# Antibody contacts on a bulb-type lectin domain from Mucilaginibacter

The site on this bulb-type lectin domain-containing protein mixes aromatic and aliphatic side chains with amides and charges of both signs. An antibody Fv must cover the nonpolar surface while leaving the polar groups with partners or access to water. All structures here are computed, and every effect on binding is estimated from those models rather than measured.

Target sequence: MRYTIDLNKITLANGYSIEFNYKIKKTLTVHDVVIIVIDPPYDVIYNYNVFAISLTGDFLWRIGEIGSYCWESDHCPYVEAIVNENHELVLFNWCDTAVIVNYQTGQVIRTYQTK

Starting Fv: VH: QVQLQQSDAELVKPGASVKISCKASGYTFTGHSIHWVKQKPEQGLEWIGYIDPGDGQTKYNEKFKGKATLTADKSSSTAYMQLNSLTSEDSAVYFCKMGDLGYWGQGTTLTVSS VL: DIVMTQSQKFMSTSLGNRVSVTCKASQNIFKDLAWFQQKPGQSPKTLIYSASKRHSGVPDRFTGSGSGTDFTLTINNVQSEDLAEYFCQQTFLIPHTFGGGTKLEIK

This is the structural model for those sequences.
């Protein structure tokens, strides 16, 4: 058991814990990186809601913008994270956009519409 | 015109409880969280916690668990903070704040006189 | 808890000058930082959120910059009404901690 989740809080095997602003919706481990998707309330614009931490609790990266200002005025938080057939980390937002990111750095590689 | 109107200053004895109100107007009350902040002279600002009036979810700074209880009344668009077992360390100005937009109430001065 | 440090408690300047108020976080908070202004006898007022975005109605002479651990509020063309204390606050992790404040005096 590498970590446990309790609402907003993740507790790692070394006993270190992090309490996020909102509930943790999903976690996904990619090698030694824990990807965390936060579940913001409907009335809050919180679109940069994906974080990556190490197994010891160090923050590695947070998802950034995926284009010039396209998400600042809309409720498009991420809702899902997977590893695809090409071993890429893919994040899906509420606004039908898939975002492929480097799991080590959080750099956005490319995006596509999921309809 | 967003406005957060707080209740009047309180003078209370040690060991008592007090309930400070924060009445919201000019926006949809259930659409935004209400945060509470403590300010002592020369000691700066401390975040106490928040309440989401939509679903009643609260989060507290661990330092204030057991000291502060946050509630909200949708029908009156009013958030409340109850402070229990008061001591002189609780003497401060307390603010409510609309989390997303950063609008602040005018503050409520609490004096705990032994 | 994330400690927010404002290393200068007092700053003094003249009208029209540029001043910079600094804030350092004890760990990476990305851009989840706000700046507040508190004038004597008043409640705080939000100036900057998300490290660099001005709140509604805030004059252009207030700018925020930085990310990670080092943040700066810059006040250009200082006006007499800028006499106040300035606080940073991180909103990255609970508890949402504040800096100790920087009092700006205008000669």
């Amino acid at each position: 058991m590498r970590y446990t989740i309790d609402l907003n809080k993740i507790t790692l095997a070394n006993g270190y814990s992090i309490e996020f602003n909102y509930k943790i919706k999903k976690t996904l481990t990619v090698h030694d990186v824990v990807i965390i998707v936060i579940d913001p309330p409907y009335d809050v614009i919180y679109n940069y809601n994906v974080f990556a931490i190490s197994l010891t609790g160090d923050f590695l990266w947070r998802i950034g913008e995926i284009g010039s200002y396209c998400w600042e005025s809309d409720h498009c938080p991420y809702v899902e994270a997977i590893v695809n057939e090409n071993h890429e980390l893919v994040l899906f937002n509420w606004c039908d956009t898939a975002v492929i990111v480097n799991y080590q750095t959080g750099q956005v590689i490319r995006t596509y519409q999921t309809k | 015109q967003v406005q957060l109107q707080q209740s009047d200053a309180e003078l209370v004895k040690p060991g008592a409880s007090v309930k400070i109100s924060c009445k919201a107007s000019g926006y949809t009350f259930t659409g935004h969280s209400i945060h509470w902040v403590k300010q002592k002279p020369e000691q700066g600002l401390e975040w106490i916690g928040y309440i989401d009036p939509g679903d009643g979810q609260t989060k507290y700074n661990e330092k204030f668990k057991g000291k502060a209880t946050l509630t909200a009344d949708k029908s009156s668009s009013t958030a409340y903070m109850q402070l229990n077992s008061l001591t002189s360390e609780d003497s401060a100005v307390y603010f409510c704040k609309m989390g997303d937009l950063g609008y602040w109430g005018q503050g409520t001065t609490l004096t705990v006189s032994s | 808890d994330i400690v927010m440090t404002q290393s200068q408690k007092f700053m003094s300047t003249s009208l029209g000058n540029r001043v910079s108020v600094t804030c350092k976080a004890s760990q990476n908070i990305f851009k989840d930082l706000a700046w507040f202004q508190q004038k004597p006898g008043q409640s705080p007022k939000t100036l900057i959120y998300s490290a660099s975005k001005r709140h509604s109605g805030v004059p252009d002479r207030f700018t925020g910059s930085g990310s990670g651990t080092d943040f700066t509020l810059t006040i250009n063309n200082v006006q007499s009404e800028d006499l106040a204390e300035y606080f940073c606050q991180q909103t990255f992790l609970i508890p949402h901690t504040f800096g100790g404040g920087t009092k700006l005096e205008i000669k």

Numbering is sequential along each chain, not by an antibody scheme. Each step mutates the running best, initially the starting Fv, and is compared with it.

## The light-chain loops and the aromatic face

Step 1 mutates D to E at light-chain position 32, and the modelled interaction gets much stronger. In CDR-L1, D32 forms a salt bridge with target R62. E32 keeps it and, probably through its extra methylene, also reaches target Y46 for packing and a hydrogen bond. Elsewhere, light-chain I94 gains a backbone hydrogen bond with target E19, light-chain F30 packs on target F51, and heavy-chain K59 hydrogen-bonds to target N8, while heavy-chain D100 loosens from target V44. The mutation is carried forward.

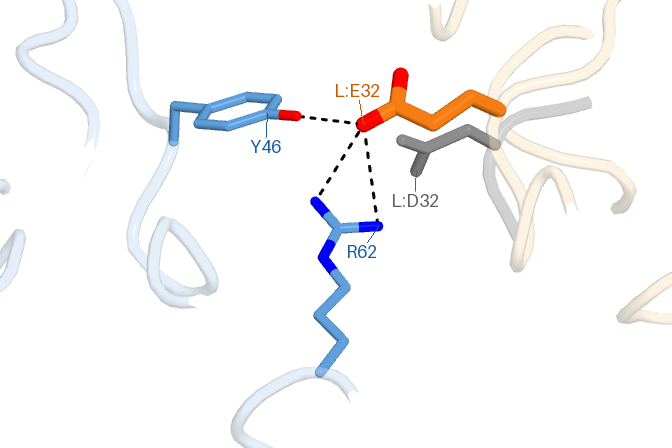
Light-chain D to E at position 32 with target Y46 and R62; close-ups show the old side chain in gray, the new in orange and target residues in blue. These views use one predicted model apiece and draw its polar contacts as dashes; the text counts only contacts that most of the models share.

In step 2, F to L at light-chain position 92 leaves predicted binding about the same. This CDR-L3 phenylalanine lies against target F20, F51 and F59. Leucine retains the last two, while light-chain E32 loses target Y46. An aliphatic group apparently covers much of the same surface, but the running best keeps F92.

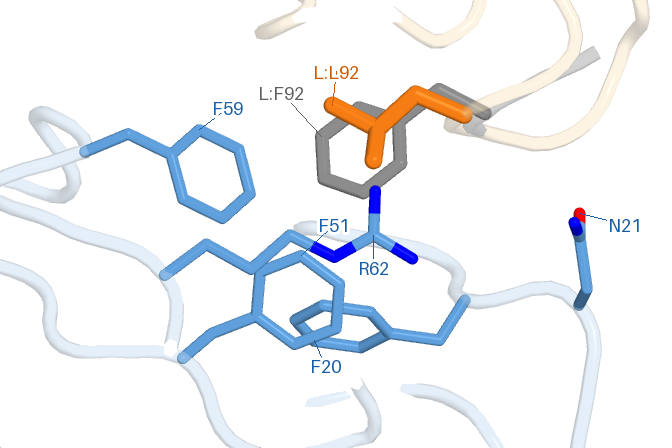
Light-chain F to L at position 92 with target F20, N21, F51, F59 and R62.

Step 3, F to L at light-chain position 30, gives a far poorer predicted binder. The CDR-L1 ring spans target F51, F59, W61 and R62, and with leucine no reliable pose emerges. A broad, flat side chain may be needed to bridge them, and F30 stays.

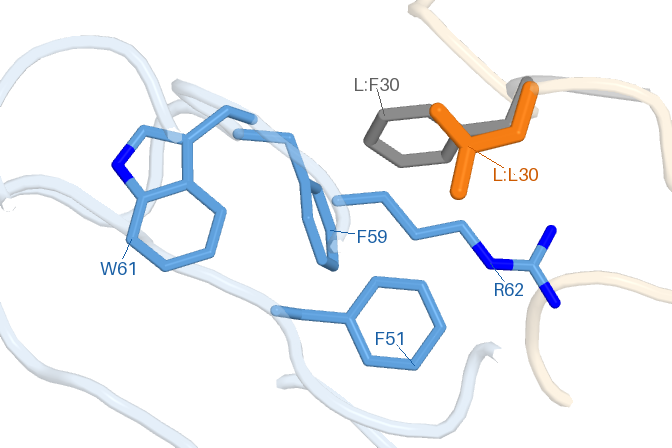
Light-chain F to L at position 30, overlaid on the earlier pose, with target F51, F59, W61 and R62.

## CDR-H3 and the light-chain hydrogen bonds

Step 4 changes D to S at heavy-chain position 100, with essentially no computed effect. The CDR-H3 aspartate only grazes target V44, and serine finds no consistent partner, so little seems at stake in this pose. The mutation is not kept.

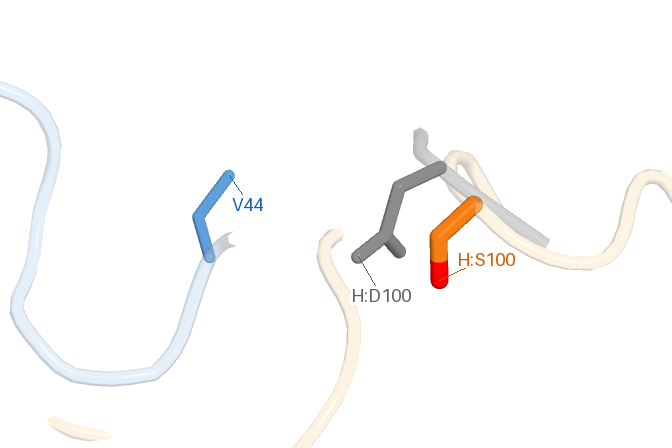
Heavy-chain D to S at position 100 with target V44.

For step 5, I to V at light-chain position 94 is predicted to diminish binding sharply. I94 packs against target E19 and shares a backbone hydrogen bond with it, whereas the valine variant cannot be placed with confidence. The missing methyl group may help seat CDR-L3, though an uncertain model cannot show this. I94 remains.

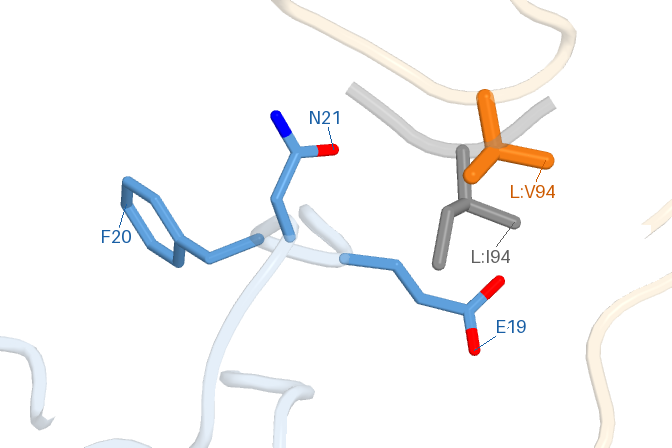
Light-chain I to V at position 94 with target E19, F20 and N21.

Step 6 combines E to N at light-chain position 32 with H to N at light-chain position 96, and is computed to be highly unfavorable. E32 engages target Y46 and R62, and H96 hydrogen-bonds to target N21; the variant has no dependable pose. Asparagine is shorter than either and cannot form the salt bridge, but the two effects cannot be separated. Both mutations are dropped.

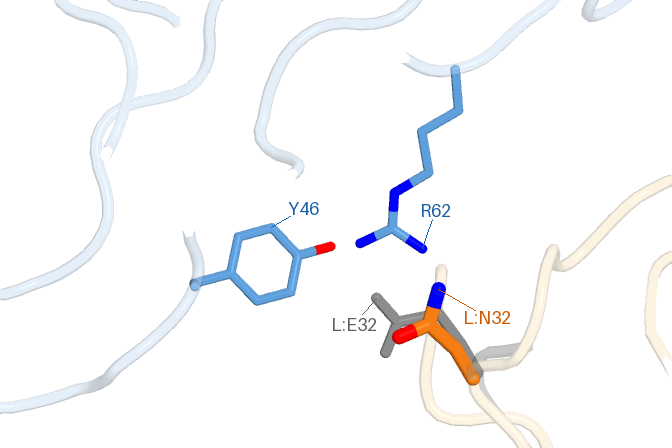
Light-chain E to N at position 32, overlaid on the earlier pose, with target Y46 and R62.

## CDR-H2 and light-chain position 92

In step 7, D to E at heavy-chain position 52 yields a better predicted binder. The CDR-H2 aspartate has no persistent contact, and glutamate comes close to target D43, a like charge. That would ordinarily repel, so the contacts do not explain the gain. E52 joins the running best.

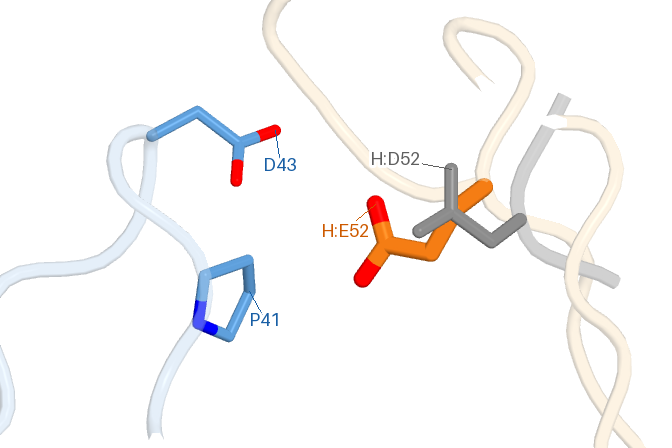
Heavy-chain D to E at position 52 with target P41 and D43.

Step 8, P to L at heavy-chain position 53, makes no appreciable difference to the modelled interaction. Neither side chain touches the target consistently, which probably accounts for the tolerance. Proline is retained.

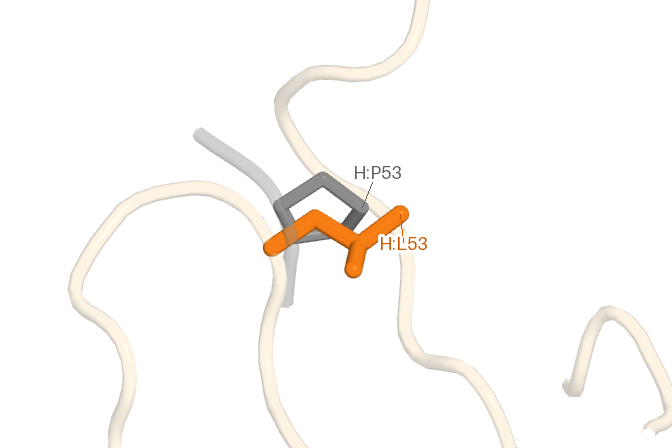
Heavy-chain P to L at position 53, with no target residue near enough to draw.

Step 9 tests F to L at light-chain position 92 alongside heavy-chain E52, and the modelled interaction gets weaker. Both residues pack on target F51 and F59. Leucine offers less surface, but the contacts do not reveal why it costs more than in step 2. The running best is unchanged.

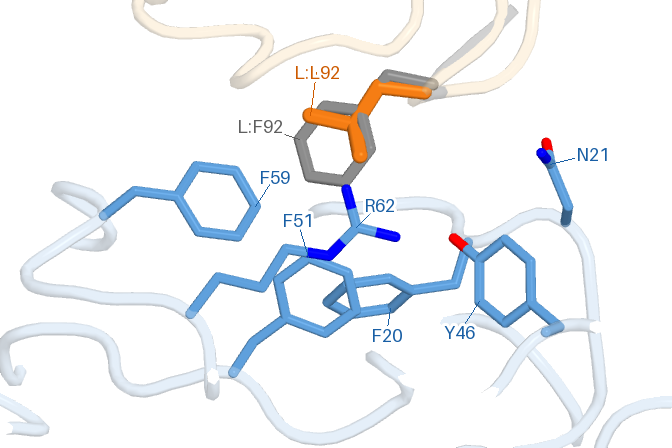
Light-chain F to L at position 92 with target F20, N21, Y46, F51, F59 and R62.

E to T at heavy-chain position 52, in step 10, is expected to hurt. Threonine makes no stable contact, removing the approach to target D43, and heavy-chain K59 gains a salt bridge with target E19. Both changes look beneficial, leaving the loss unexplained. Glutamate, the longest residue tried here, stays.

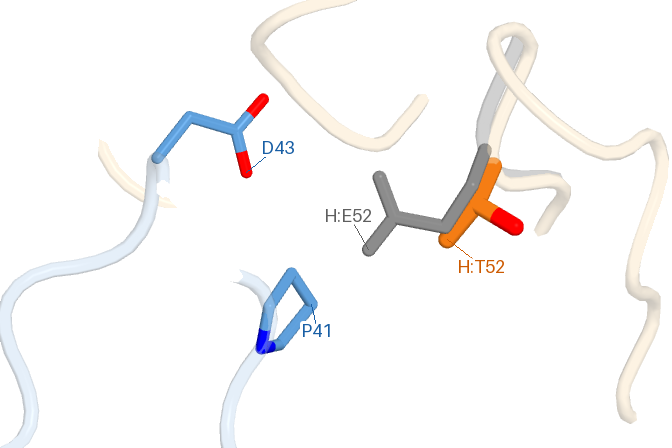
Heavy-chain E to T at position 52 with target P41 and D43.

## CDR-L3 and the neighboring CDR-L1

Step 11 pairs F to L at light-chain position 92 with I to V at light-chain position 94, and predicted binding falls steeply. L92 still meets target F51 and F59, and V94 keeps the packing and backbone bond with target E19. Light-chain E32 shifts its packing from target Y46 to R62. Trimming two nearby side chains may loosen the fit, and neither mutation is kept.

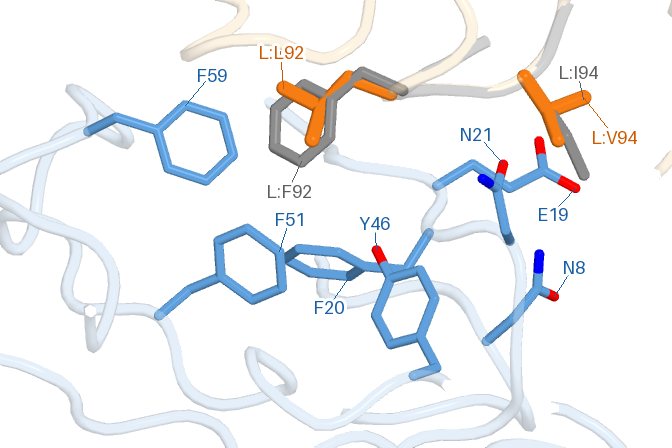
Light-chain F to L at position 92 and I to V at position 94 with target N8, E19, F20, N21, Y46, F51 and F59.

Step 12 makes I to V at light-chain position 94 alone, giving a poorer predicted binder. Valine preserves both contacts with target E19, so no lost partner accounts for the result. The penalty is smaller than in step 5 but again suggests that isoleucine's extra bulk matters. I94 stays.

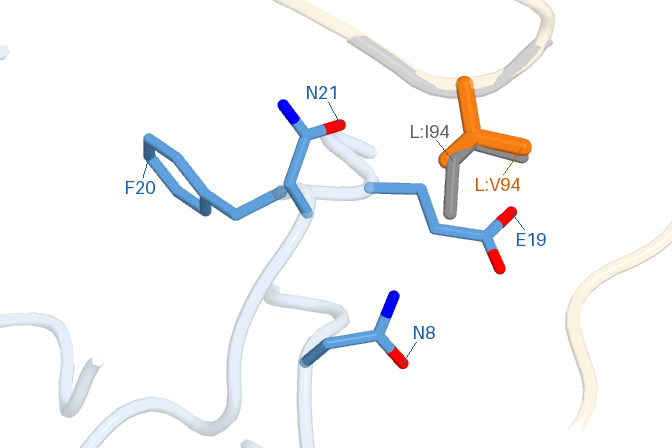
Light-chain I to V at position 94 with target N8, E19, F20 and N21.

In step 13, L to E at light-chain position 93 is computed to be strongly unfavorable. Leucine rests on target I18 and F20, and the glutamate variant has no trustworthy pose. Burying a carboxylate against these nonpolar groups would probably cost hydration without compensation. The mutation is discarded.

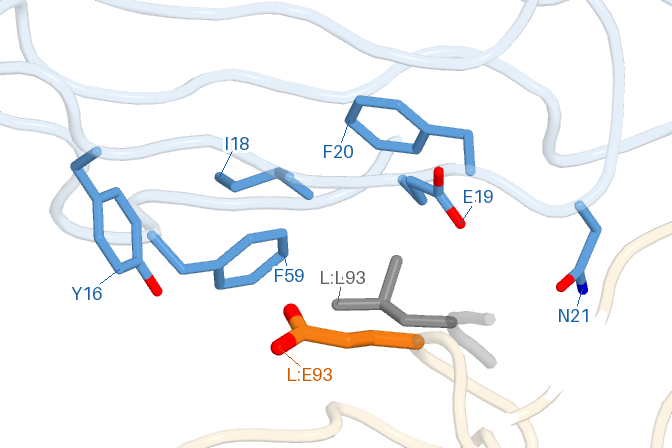
Light-chain L to E at position 93 with target Y16, I18, E19, F20, N21 and F59.

Step 14 introduces F to L at light-chain position 92 and H to L at light-chain position 96, which together are predicted to boost binding. L92 keeps target F51 and F59 and adds a backbone hydrogen bond with target N21. L96 packs on N21 in place of the histidine's hydrogen bond. Heavy-chain H32 gains packing and a hydrogen bond with target D43, and heavy-chain Y50 bonds to target N8.

The pair may let CDR-L3 settle differently around N21. L92 alone brings no gain in steps 2 and 9, but L96 is never tested alone, so the credit belongs to the combination. Both are carried forward.

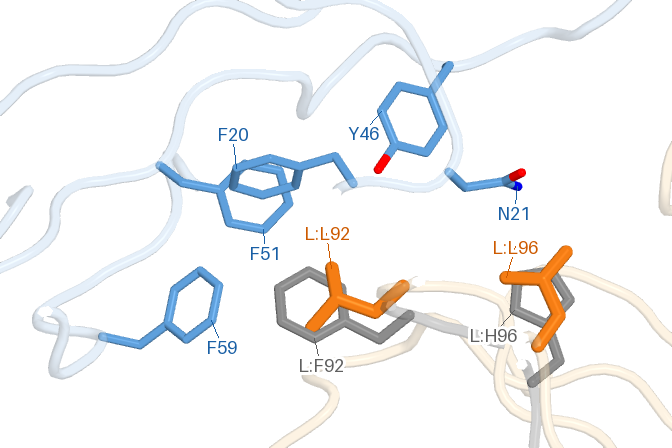
Light-chain F to L at position 92 and H to L at position 96 with target F20, N21, Y46, F51 and F59.

With step 15, F to Y at light-chain position 30 and L to M at light-chain position 93, the modelled interaction gets much weaker. F30 covers target F51, F59, W61 and R62, while L93 covers I18, F20 and F59. The variant's placement is uncertain. The added hydroxyl, the more flexible methionine or both could disturb this packing, and neither is adopted.

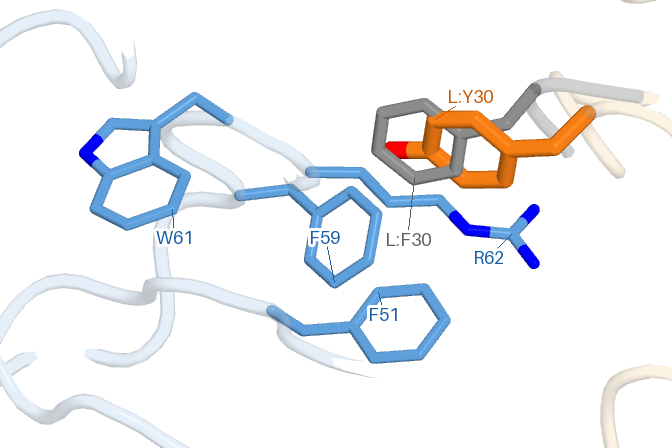
Light-chain F to Y at position 30, overlaid on the earlier pose, with target F51, F59, W61 and R62.

## The heavy-chain loops

Step 16, Y to S at heavy-chain position 50, is expected to hurt binding. The CDR-H2 tyrosine hydrogen-bonds to target N8 and the backbone of target N21, while serine's hydroxyl apparently falls short of both. Salt bridges from heavy-chain E52 to target K23 and heavy-chain K59 to target E19 also disappear, as does light-chain I94 packing on target F20. Y50 is retained.

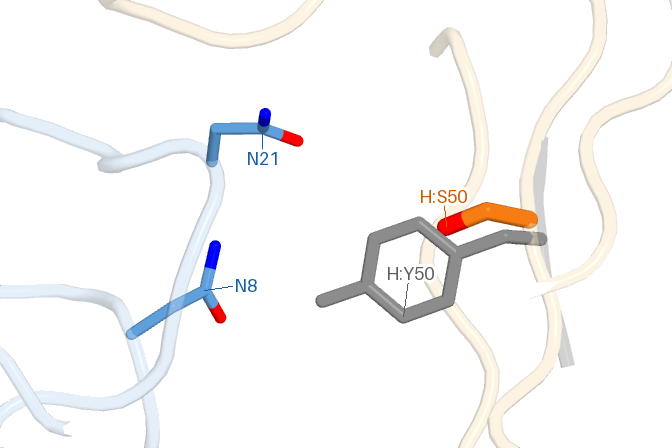
Heavy-chain Y to S at position 50 with target N8 and N21.

Step 17 makes G to P at heavy-chain position 31 and D to K at heavy-chain position 100, and is predicted to diminish binding. In CDR-H1, glycine only brushes target D43, whereas proline packs on target Y42. D100, which now packs on and hydrogen-bonds to target Y22, gives way to a lysine against target V44. Losing Y22 or stiffening CDR-H1 could be responsible. Neither mutation is kept.

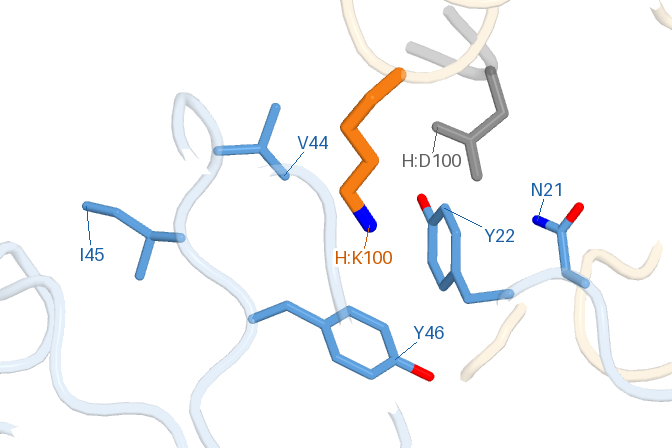
Heavy-chain D to K at position 100 with target N21, Y22, V44, I45 and Y46.

## The whole interface

The overall best design comes from step 14 and carries light-chain E32, L92 and L96 with heavy-chain E52. It has a confidently modelled interface and is a far better predicted binder than the starting Fv.

Final Fv: VH: QVQLQQSDAELVKPGASVKISCKASGYTFTGHSIHWVKQKPEQGLEWIGYIEPGDGQTKYNEKFKGKATLTADKSSSTAYMQLNSLTSEDSAVYFCKMGDLGYWGQGTTLTVSS VL: DIVMTQSQKFMSTSLGNRVSVTCKASQNIFKELAWFQQKPGQSPKTLIYSASKRHSGVPDRFTGSGSGTDFTLTINNVQSEDLAEYFCQQTLLIPLTFGGGTKLEIK

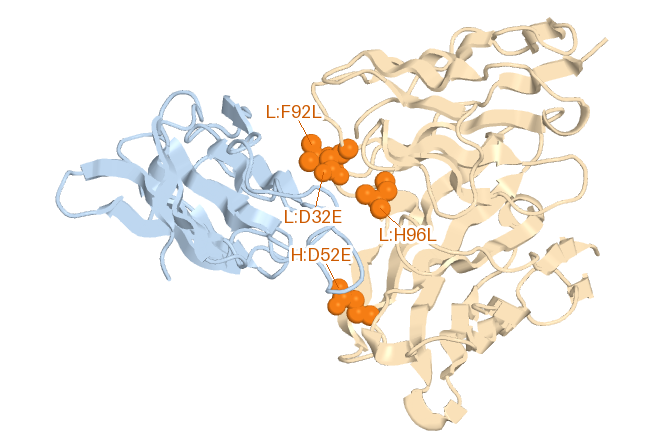
The final complex, with the target in pale blue, the binder in pale orange and side chains that differ from the start as orange spheres.

On the light chain, the predictions favor phenylalanine at 30 across target F51, F59, W61 and R62, and a long acidic side chain at 32 that reaches both Y46 and R62. In CDR-L3 they favor leucine at 93 on target I18, F20 and F59, isoleucine at 94 along E19, and leucines at 92 and 96 as a pair around N21.

On the heavy chain, they favor tyrosine at 50, long enough to hydrogen-bond to target N8 and N21, and glutamate at 52, which in the final model joins heavy-chain D55 in pairing with target K23. The models argue against shrinking light-chain 30 or 94 or heavy-chain 50 or 52, placing a charge at light-chain 93, or introducing leucine at light-chain 92 on its own.